The target was a DtxR family iron (metal) dependent repressor from Natronococcus.

Target sequence: MTTVAMEDYLKAIYHGQQETDGRVQTSAVAAHLGVSLPSVSAMFRRLEHRGLVEHQKYRGVTLTAEGQQIAVETVRHCLLLEAYLTKFLDHPDQAAHKEADQLEHHISEKFAEQIRDALDDQ

Starting nanobody, numbered sequentially along the chain: QVQLQESGGGLVQPGGSLRLSCAASGSISSLNYLGWYRQAPGKQRELVAAILGSGSTGYADSVKGRFTISRDNAKNTVYLQMNSLKPEDTAVYYCTAADWDLGIRYWGQGTQVTVSS

Predicted structure:
Amino acid sequence: MTTVAMEDYLKAIYHGQQETDGRVQTSAVAAHLGVSLPSVSAMFRRLEHRGLVEHQKYRGVTLTAEGQQIAVETVRHCLLLEAYLTKFLDHPDQAAHKEADQLEHHISEKFAEQIRDALDDQ
Amino acid sequence: QVQLQESGGGLVQPGGSLRLSCAASGSISSLNYLGWYRQAPGKQRELVAAILGSGSTGYADSVKGRFTISRDNAKNTVYLQMNSLKPEDTAVYYCTAADWDLGIRYWGQGTQVTVSS
Repeated sequence: MTTVAMEDYLKAIYHGQQETDGRVQTSAVAAHLGVSLPSVSAMFRRLEHRGLVEHQKYRGVTLTAEGQQIAVETVRHCLLLEAYLTKFLDHPDQAAHKEADQLEHHISEKFAEQIRDALDDQ
Repeated sequence: QVQLQESGGGLVQPGGSLRLSCAASGSISSLNYLGWYRQAPGKQRELVAAILGSGSTGYADSVKGRFTISRDNAKNTVYLQMNSLKPEDTAVYYCTAADWDLGIRYWGQGTQVTVSS
């Protein structure tokens, strides 16, 4: 089971890979997440130990297939929750958006599919 | 791979208007989640407005009635019309475009909006 922090890092790496040749540097993730370079380096080692990234010290990291699956799933959950708040709550406020960001790490795929179906009934 | 480029930011007086544009390097017609976020110094990035593939729109309470999001698929562009601007609207505004089925989300580089007398 991946932690909230691990999923946030995997999303940041996934985002960075879309802007580069596939390798993501420690500095890019640190800037994106607003955290220190040592914190990013420590997390990259934890993610590599779990088989979620392939860490190359001076070349940055890439997502493994498993890491990418987790990142994509987290992004999908985030988007579905945000869209649900947009469509069905009419006036999402700052607090509702923050709750969606927290919930994205915790919803099941079955629940995400139910949200997806609700968005499609239009 | 879609690249997003924001424009239209700048300095404006309170009560003024700006129109932000977000030009995409590829087609946005199949993307089902388009939006604008903003981030003021020292604050978290927050949702401002979104438009769904269905055409449904949503707005943060702080901008409701003043801001309007729209899209032009033929031009691959998303717009944010900002009226009755207030100093608290000062932020870097980011465009996002996404597909929740594919788990793909793109972000622009941001455009600065400053509301000041």

All structures here were modelled, and every effect on binding is a prediction rather than a measurement.

## Candidate 1

With the starting design as the baseline, aspartate in place of Tyr33, threonine in place of Asp99 and asparagine in place of Asp101 sharply lowered predicted affinity. No reliable pose emerged. Tyr33 had packed against the target's Leu79 and Ala83 and hydrogen-bonded to Glu82, while Asp99 only grazed Leu79. Asp101 had formed a salt bridge with the target's Arg116, which neutral asparagine could not reproduce.

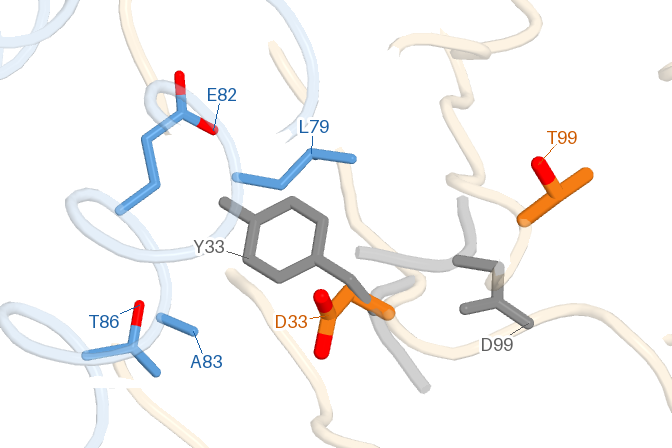
Aspartate at 33 and threonine at 99 overlaid on the earlier pose near Leu79, Glu82 and Ala83, with old side chains gray, new ones orange and target residues blue. Throughout, dashed lines are the polar contacts of just the one model drawn; the text counts only contacts that most of the models share.

## Candidate 2

Phenylalanine in place of Tyr33, asparagine in place of Tyr59 and leucine in place of Ala98 shifted predicted binding very unfavorably. The complex could not be modelled with confidence. Phenylalanine lacked a hydroxyl to offer the target's Glu82, and leucine may have been too bulky where Ala98 had rested on Leu79. Tyr59 had only brushed the target's His91 and Pro92.

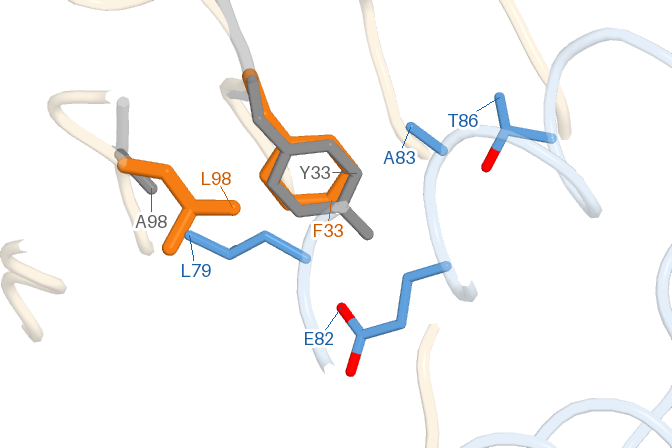
Phenylalanine at 33 and leucine at 98 overlaid on the earlier pose near the target's Leu79, Glu82 and Ala83.

## Candidate 3

Tyrosine in place of Leu52 and glutamine in place of Leu102 made the nanobody bind better in the model. In CDR2, Leu52 had packed on the target's Ala83 and Lys87, whereas the longer tyrosine spanned Lys87 and Leu119. In CDR3, position 102 went from grazing the target's Val72 to making a backbone hydrogen bond with Tyr14.

The pose also shifted. The binder's Tyr33 lost its contacts, Tyr37 and Arg45 engaged the target's Asp93, and Ser56 hydrogen-bonded to the backbone of the target's Leu119. The gain may have owed much to this reseating. Both substitutions were carried forward.

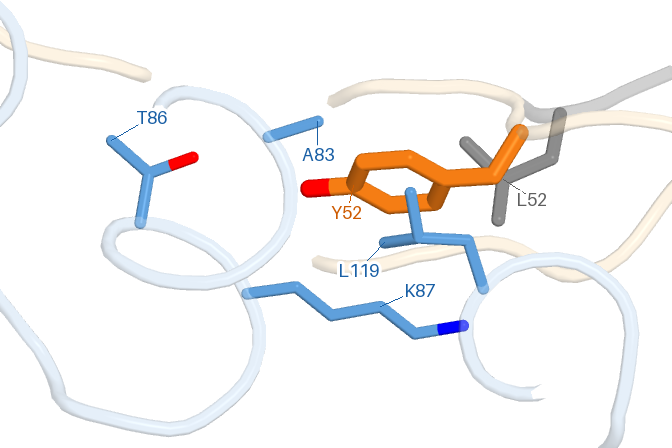
Tyrosine in place of Leu52, with the old binder overlaid on the new pose, near the target's Ala83, Lys87 and Leu119.

## Candidate 4

With leucine in place of Tyr52 and arginine in place of both Gly53 and Ser56, predicted binding deteriorated greatly relative to the best design so far. No dependable pose was found. Gly53 had made a backbone hydrogen bond to the target's Asp120, and Ser56 had bonded to Lys87 and the Leu119 backbone. Two long cations may have been hard to fit so near the target's positive Lys87.

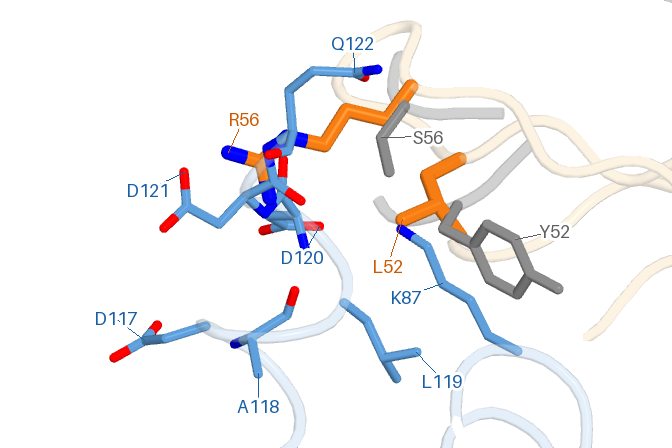
Arginine at 56 and leucine at 52 overlaid on the earlier pose near the target's Lys87, Leu119 and Asp120.

## Candidate 5

In the variant with aspartate in place of Asn32, lysine in place of Gly58 and aspartate in place of Ala98, predicted binding was stronger than in the best design so far. Asp32 turned a glancing contact with the target's Arg116 into a salt bridge. Positions 58 and 98 had lacked steady contacts, but Lys58 now paired with the target's Asp90 and hydrogen-bonded to the Lys87 backbone, while Asp98 lay against Leu79.

The two new charge pairs plausibly outweighed losses elsewhere, including the bridge from the binder's Arg45 to Asp93. The binder's Ser54 also reached the backbone of the target's Gln122. All three substitutions were kept.

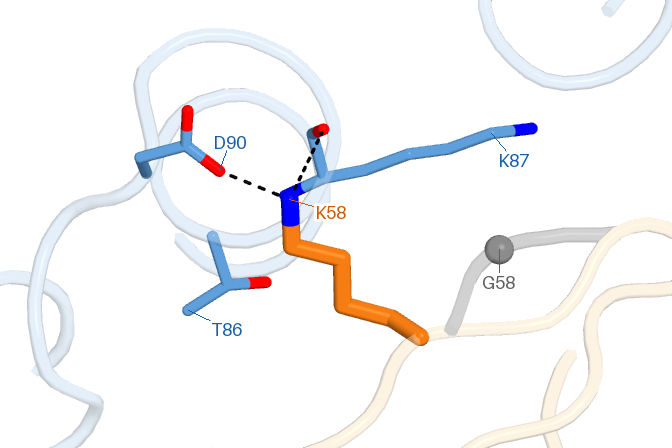
Lysine in place of Gly58 near the target's Thr86, Lys87 and Asp90.

## Candidate 6

Measured against the best design so far, arginine in place of Ser56, leucine in place of Ile104 and tyrosine in place of Arg105 greatly reduced predicted affinity. The model settled on no trustworthy pose. Arg105 had both packed on the target's Leu79 and formed a salt bridge with Glu82, and tyrosine could supply no such charge. Ser56 had bonded to the target's Lys87 and Gln122, and Ile104 had leaned on Tyr14.

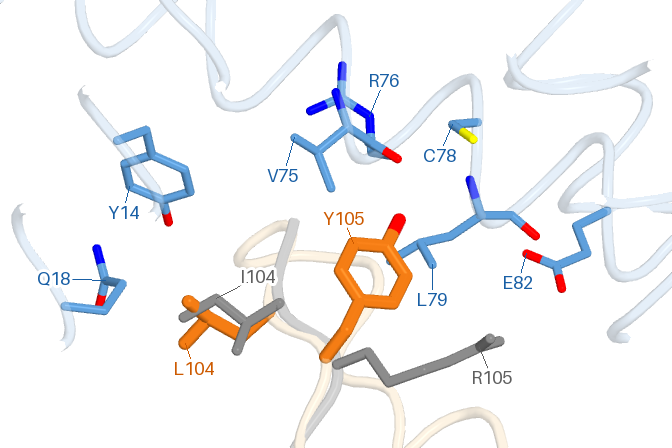
Tyrosine at 105 and leucine at 104 overlaid on the earlier pose near the target's Tyr14, Leu79 and Glu82.

## Candidate 7

Phenylalanine in place of Tyr52 and asparagine in place of Arg105, when put into the best design so far, moved predicted binding far in the unfavorable direction. The pose became uncertain. Phenylalanine retained a ring that could lie against the target's Lys87, so the likelier cause was asparagine, which had neither arginine's reach along Leu79 nor its charge for Glu82.

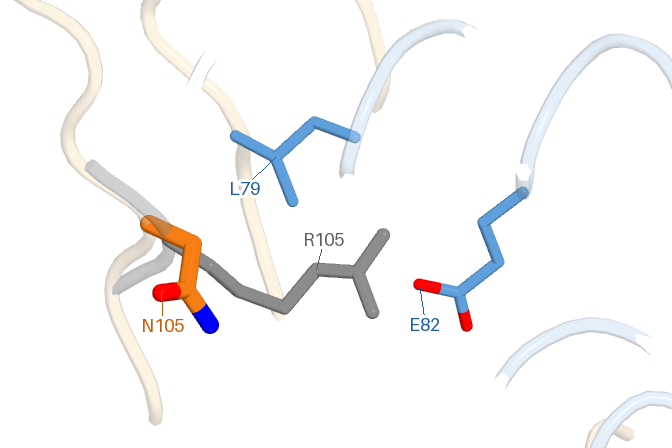
Asparagine at 105 overlaid on the earlier pose near the target's Leu79 and Glu82.

## Candidate 8

Aspartate in place of Tyr52, leucine in place of Ser56 and phenylalanine in place of Ile104 made the nanobody bind much worse in the model. Asp52 exchanged packing on the target's Lys87 for a salt bridge, and Phe104 spread from Tyr14 onto His15 and Gln18. Leu56 packed on Lys87 but gave up serine's hydrogen bonds, and the binder's Gln1 lost its bond to Gln18. The added contacts apparently did not repay those lost.

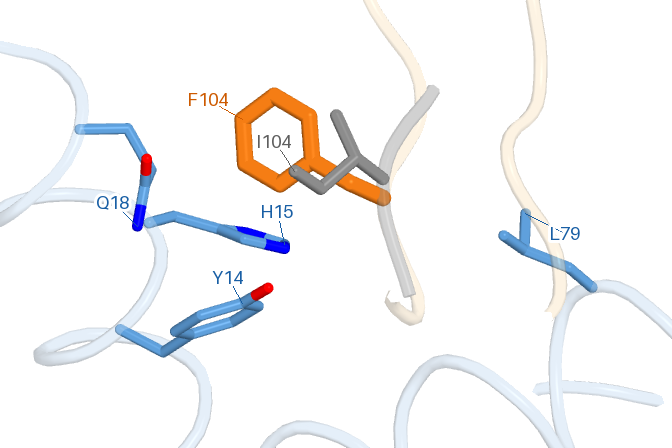
Phenylalanine in place of Ile104 near the target's Tyr14, His15 and Gln18.

## Candidate 9

With leucine in place of Tyr52, glutamate in place of Trp100 and lysine in place of Asp101, predicted binding fell steeply. No convincing complex formed. Besides losing the ring on the target's Lys87, this candidate put a charge where Trp100 had covered a largely hydrophobic patch of Leu79, Leu80, Ala83, Arg116 and Leu119. Lysine at 101 would also be expected to repel the target's Arg116.

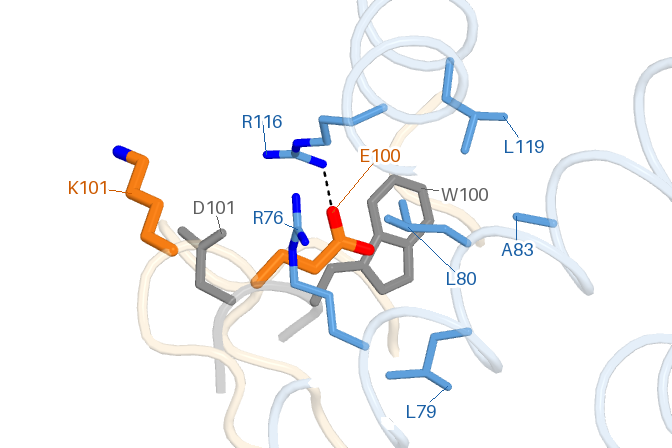
Glutamate at 100 and lysine at 101 near the target's Leu79, Leu80, Arg116 and Leu119.

## Candidate 10

In the variant with serine in place of Asp32 and leucine in place of Ser54, predicted binding was weaker than in the best design so far. Ser32 only skimmed the target's Arg116, and Leu54 traded a hydrogen bond to the Gln122 backbone for packing on Asp120, a poor partner for a nonpolar side chain. Gains elsewhere, including a restored bridge from the binder's Arg45 to Asp93, seemed not to compensate.

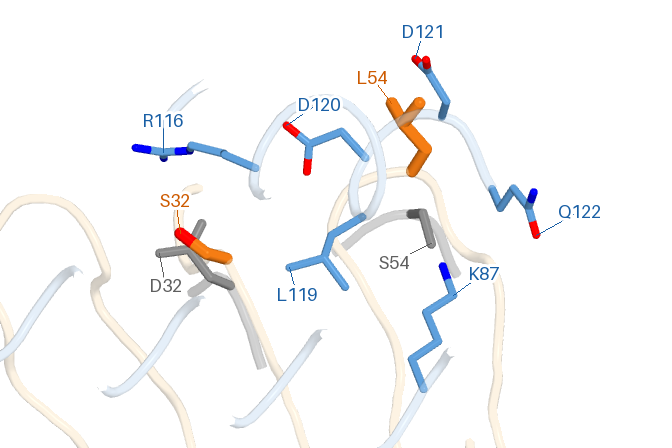
Leucine at 54 and serine at 32 near the target's Arg116, Asp120 and Gln122.

## Candidate 11

Starting from the best design so far, tryptophan in place of Ser56, asparagine in place of Gln102 and leucine in place of Gly103 lowered predicted affinity considerably. The binder could not be placed reliably. Gly103 had sat just off the target's Tyr14, Val72, Val75, Arg76 and Leu79, probably leaving little room for a side chain. Ser56's hydrogen bonds and the backbone bond from position 102 to Tyr14 were also at stake.

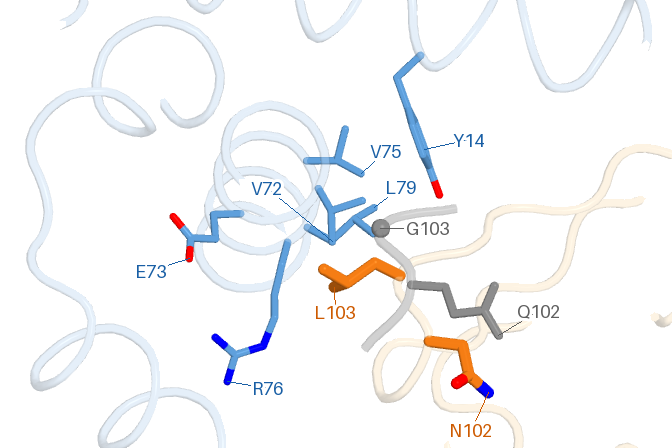
Leucine at 103 and asparagine at 102 near the target's Tyr14, Val72, Val75 and Arg76.

## Candidate 12

Glutamate in place of Tyr52 and phenylalanine in place of Ser56 shifted predicted binding unfavorably. Glu52 replaced packing on the target's Lys87 with a salt bridge, while Phe56 packed on that lysine instead of hydrogen-bonding to it and to Gln122. The binder's Gln1 again lost its bond to Gln18. As in candidate 8, an acid at 52 with a hydrophobe at 56 seemed a poor trade, perhaps because exposed salt bridges compete with water.

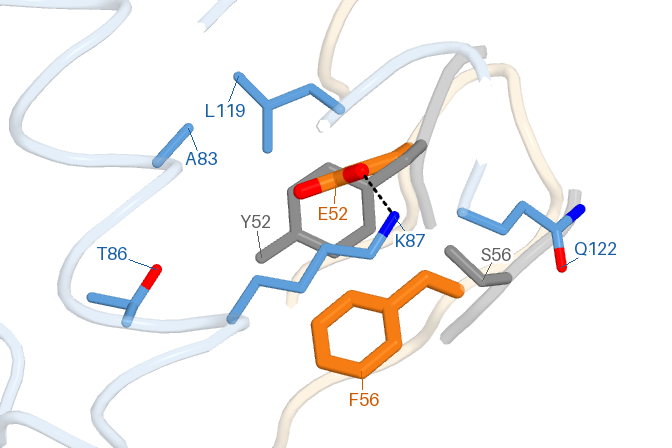
Glutamate at 52 and phenylalanine at 56 near the target's Lys87, Leu119 and Gln122.

## Candidate 13

Asparagine in place of Tyr52, with serine in place of both Asp98 and Asp101, made the nanobody a much poorer predicted binder. Asn52 left the target's Lys87 and hydrogen-bonded to the backbone of Leu119 and Asp120, while the binder's Ser54 and Ser56 each lost a hydrogen bond. Ser98 slipped off the target's Leu79, and Ser101 merely brushed Val72. Losing the salt bridge from position 101 to Arg116 probably contributed, as in candidates 1 and 9.

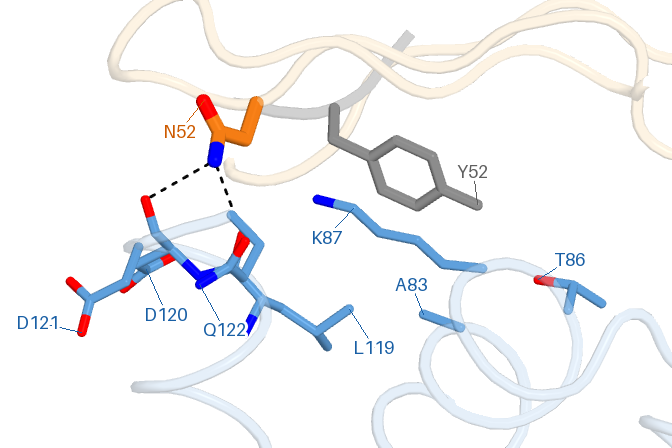
Asparagine in place of Tyr52 near the target's Lys87, Leu119 and Asp120.

## Candidate 14

With isoleucine in place of Tyr33, lysine in place of Gly53 and phenylalanine in place of Trp100, predicted binding improved over the best design so far. Phe100 held the target's Leu79, Leu80, Arg116 and Leu119, exchanging Ala83 for Arg76, and the binder's Tyr52 regained Leu119. Positions 33 and 53 had lacked steady contacts. Now Ile33 grazed the target's Ala83, and Lys53 sat near the like-charged Arg116.

The smaller ring may have fitted better, but the contacts did not clearly explain the gain, since the binder's Ser56 lost its bond to Lys87 and Asp98 left Leu79. All three substitutions were carried forward.

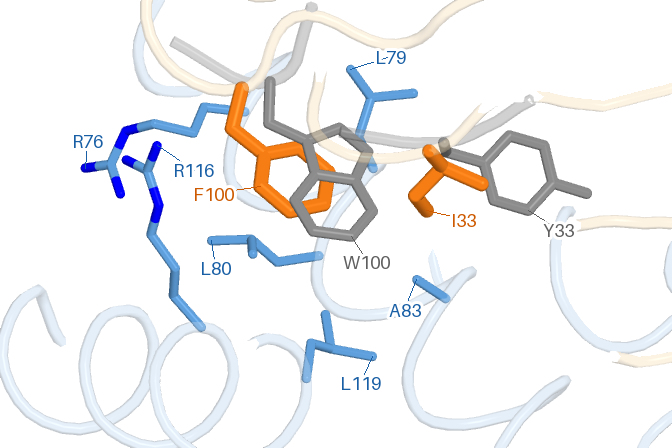
Phenylalanine at 100 and isoleucine at 33 near the target's Arg76, Leu79, Leu80, Ala83 and Leu119.

## Candidate 15

In the variant with serine in place of Asp32, tyrosine in place of Lys58 and tyrosine in place of Phe100, predicted binding was far weaker than in the best design so far. Tyr100 kept the same neighbors as phenylalanine. However, Ser32 lost the salt bridge to the target's Arg116, and Tyr58 packed on Thr86 instead of pairing with Asp90. Those two losses offered the simplest explanation, even though Ser32 removed a like-charge encounter with the target's Asp120.

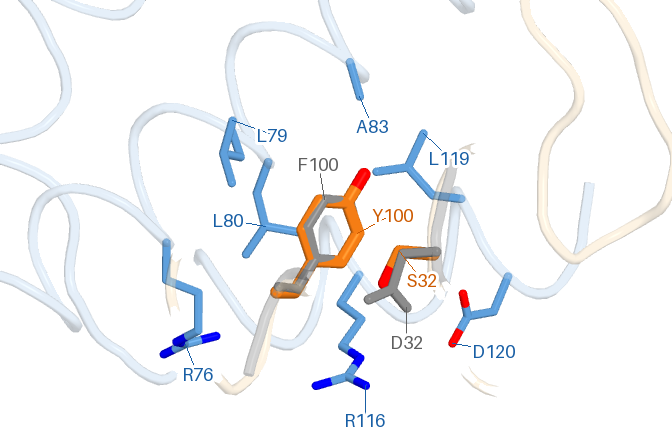
Tyrosine at 100 and serine at 32 near the target's Leu79, Arg116, Leu119 and Asp120.

## Candidate 16

Against the best design so far, valine in place of Ile33, proline in place of Phe100 and valine in place of Ile104 cut predicted affinity sharply. No credible pose remained. The valines trimmed side chains that had grazed the target's Ala83 and packed on Gln18, respectively. Proline probably mattered more, since it removed the aromatic ring from the target's leucine patch and constrained the CDR3 backbone.

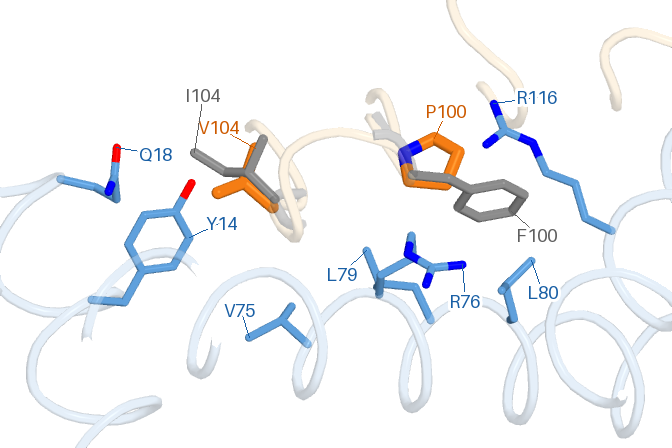
Proline at 100 and valine at 104 overlaid on the earlier pose near the target's Gln18, Leu79 and Leu80.

## Candidate 17

Arginine in place of Lys58 and tyrosine in place of Gly103 shifted predicted binding very unfavorably. The model gave no dependable arrangement. Arginine preserved the charge that had paired with the target's Asp90, so suspicion fell mainly on tyrosine, a large ring in the narrow space beside Val72, Val75 and Arg76.

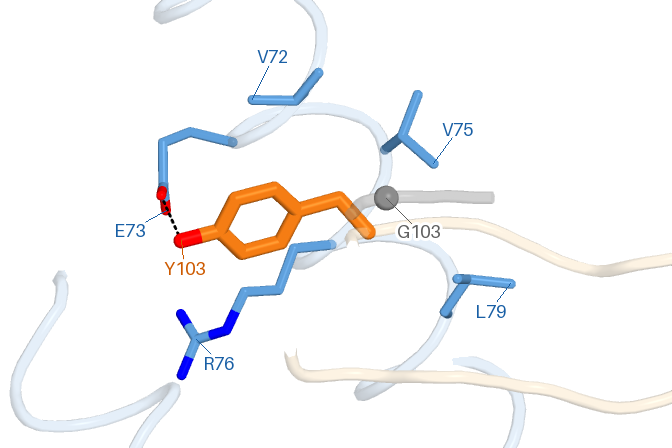
Tyrosine in place of Gly103 near the target's Val72, Val75, Arg76 and Leu79.

## Candidate 18

Arginine in place of Lys58, asparagine in place of Gly103 and lysine in place of Arg105 made the nanobody bind far worse in the model. The pose was again unresolved. Both basic swaps conserved charge, though they could have altered the geometry of the bridges to the target's Asp90 and Glu82. Even asparagine may have crowded position 103, although no candidate changed that glycine alone.

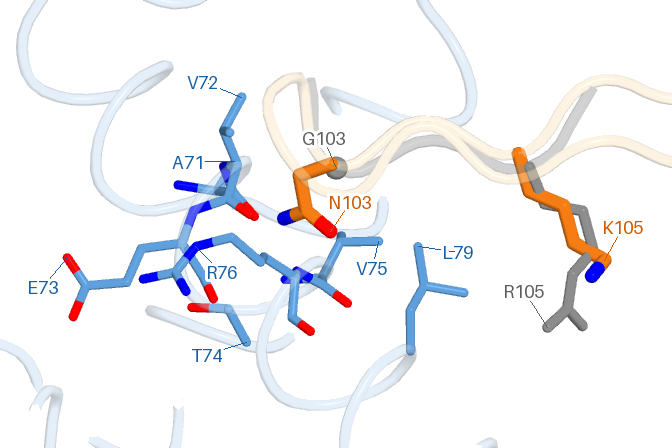
Asparagine at 103 and lysine at 105 overlaid on the earlier pose near the target's Val72, Val75, Arg76 and Leu79.

## What the predictions favored

The best design overall was candidate 14, which included the substitutions from candidates 3 and 5. It had a confidently modelled interface and far better predicted binding than the start.

Final sequence: QVQLQESGGGLVQPGGSLRLSCAASGSISSLDILGWYRQAPGKQRELVAAIYKSGSTKYADSVKGRFTISRDNAKNTVYLQMNSLKPEDTAVYYCTADDFDQGIRYWGQGTQVTVSS

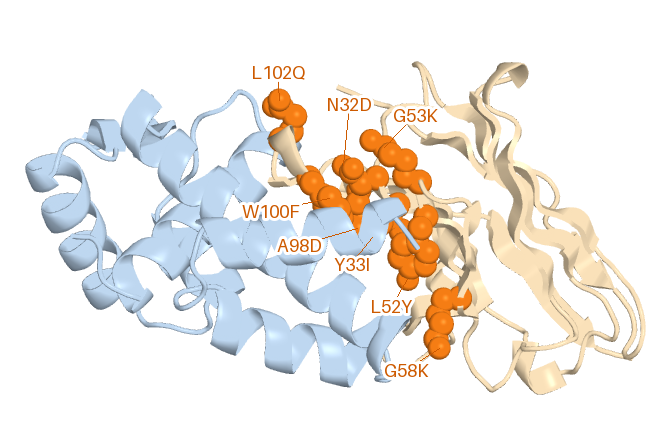
The whole final complex, with the target pale blue, the binder pale orange and side chains that differ from the start as orange spheres.

Because substitutions always came in groups, preferences at single positions remained inferences. The predictions favored an aromatic residue at binder position 100, phenylalanine in the best design, against the target's helical patch of Arg76, Leu79, Leu80, Arg116 and Leu119. Around it they favored matched charges: the binder's Asp32 and Asp101 for Arg116, Arg105 for Glu82, and Lys58 for Asp90. They also favored the binder's Tyr52 across Lys87 and Leu119, small polar serines at 54 and 56 for the Gln122 backbone, and glycine at 103. The binder's Gln102 and Ile104 added contacts with Tyr14 and Gln18.

The predictions disfavored candidates that removed those charges, put glutamate or proline at 100, enlarged positions 54, 56 or 103, or traded the ring at 52 for an acid, even when new contacts appeared in exchange.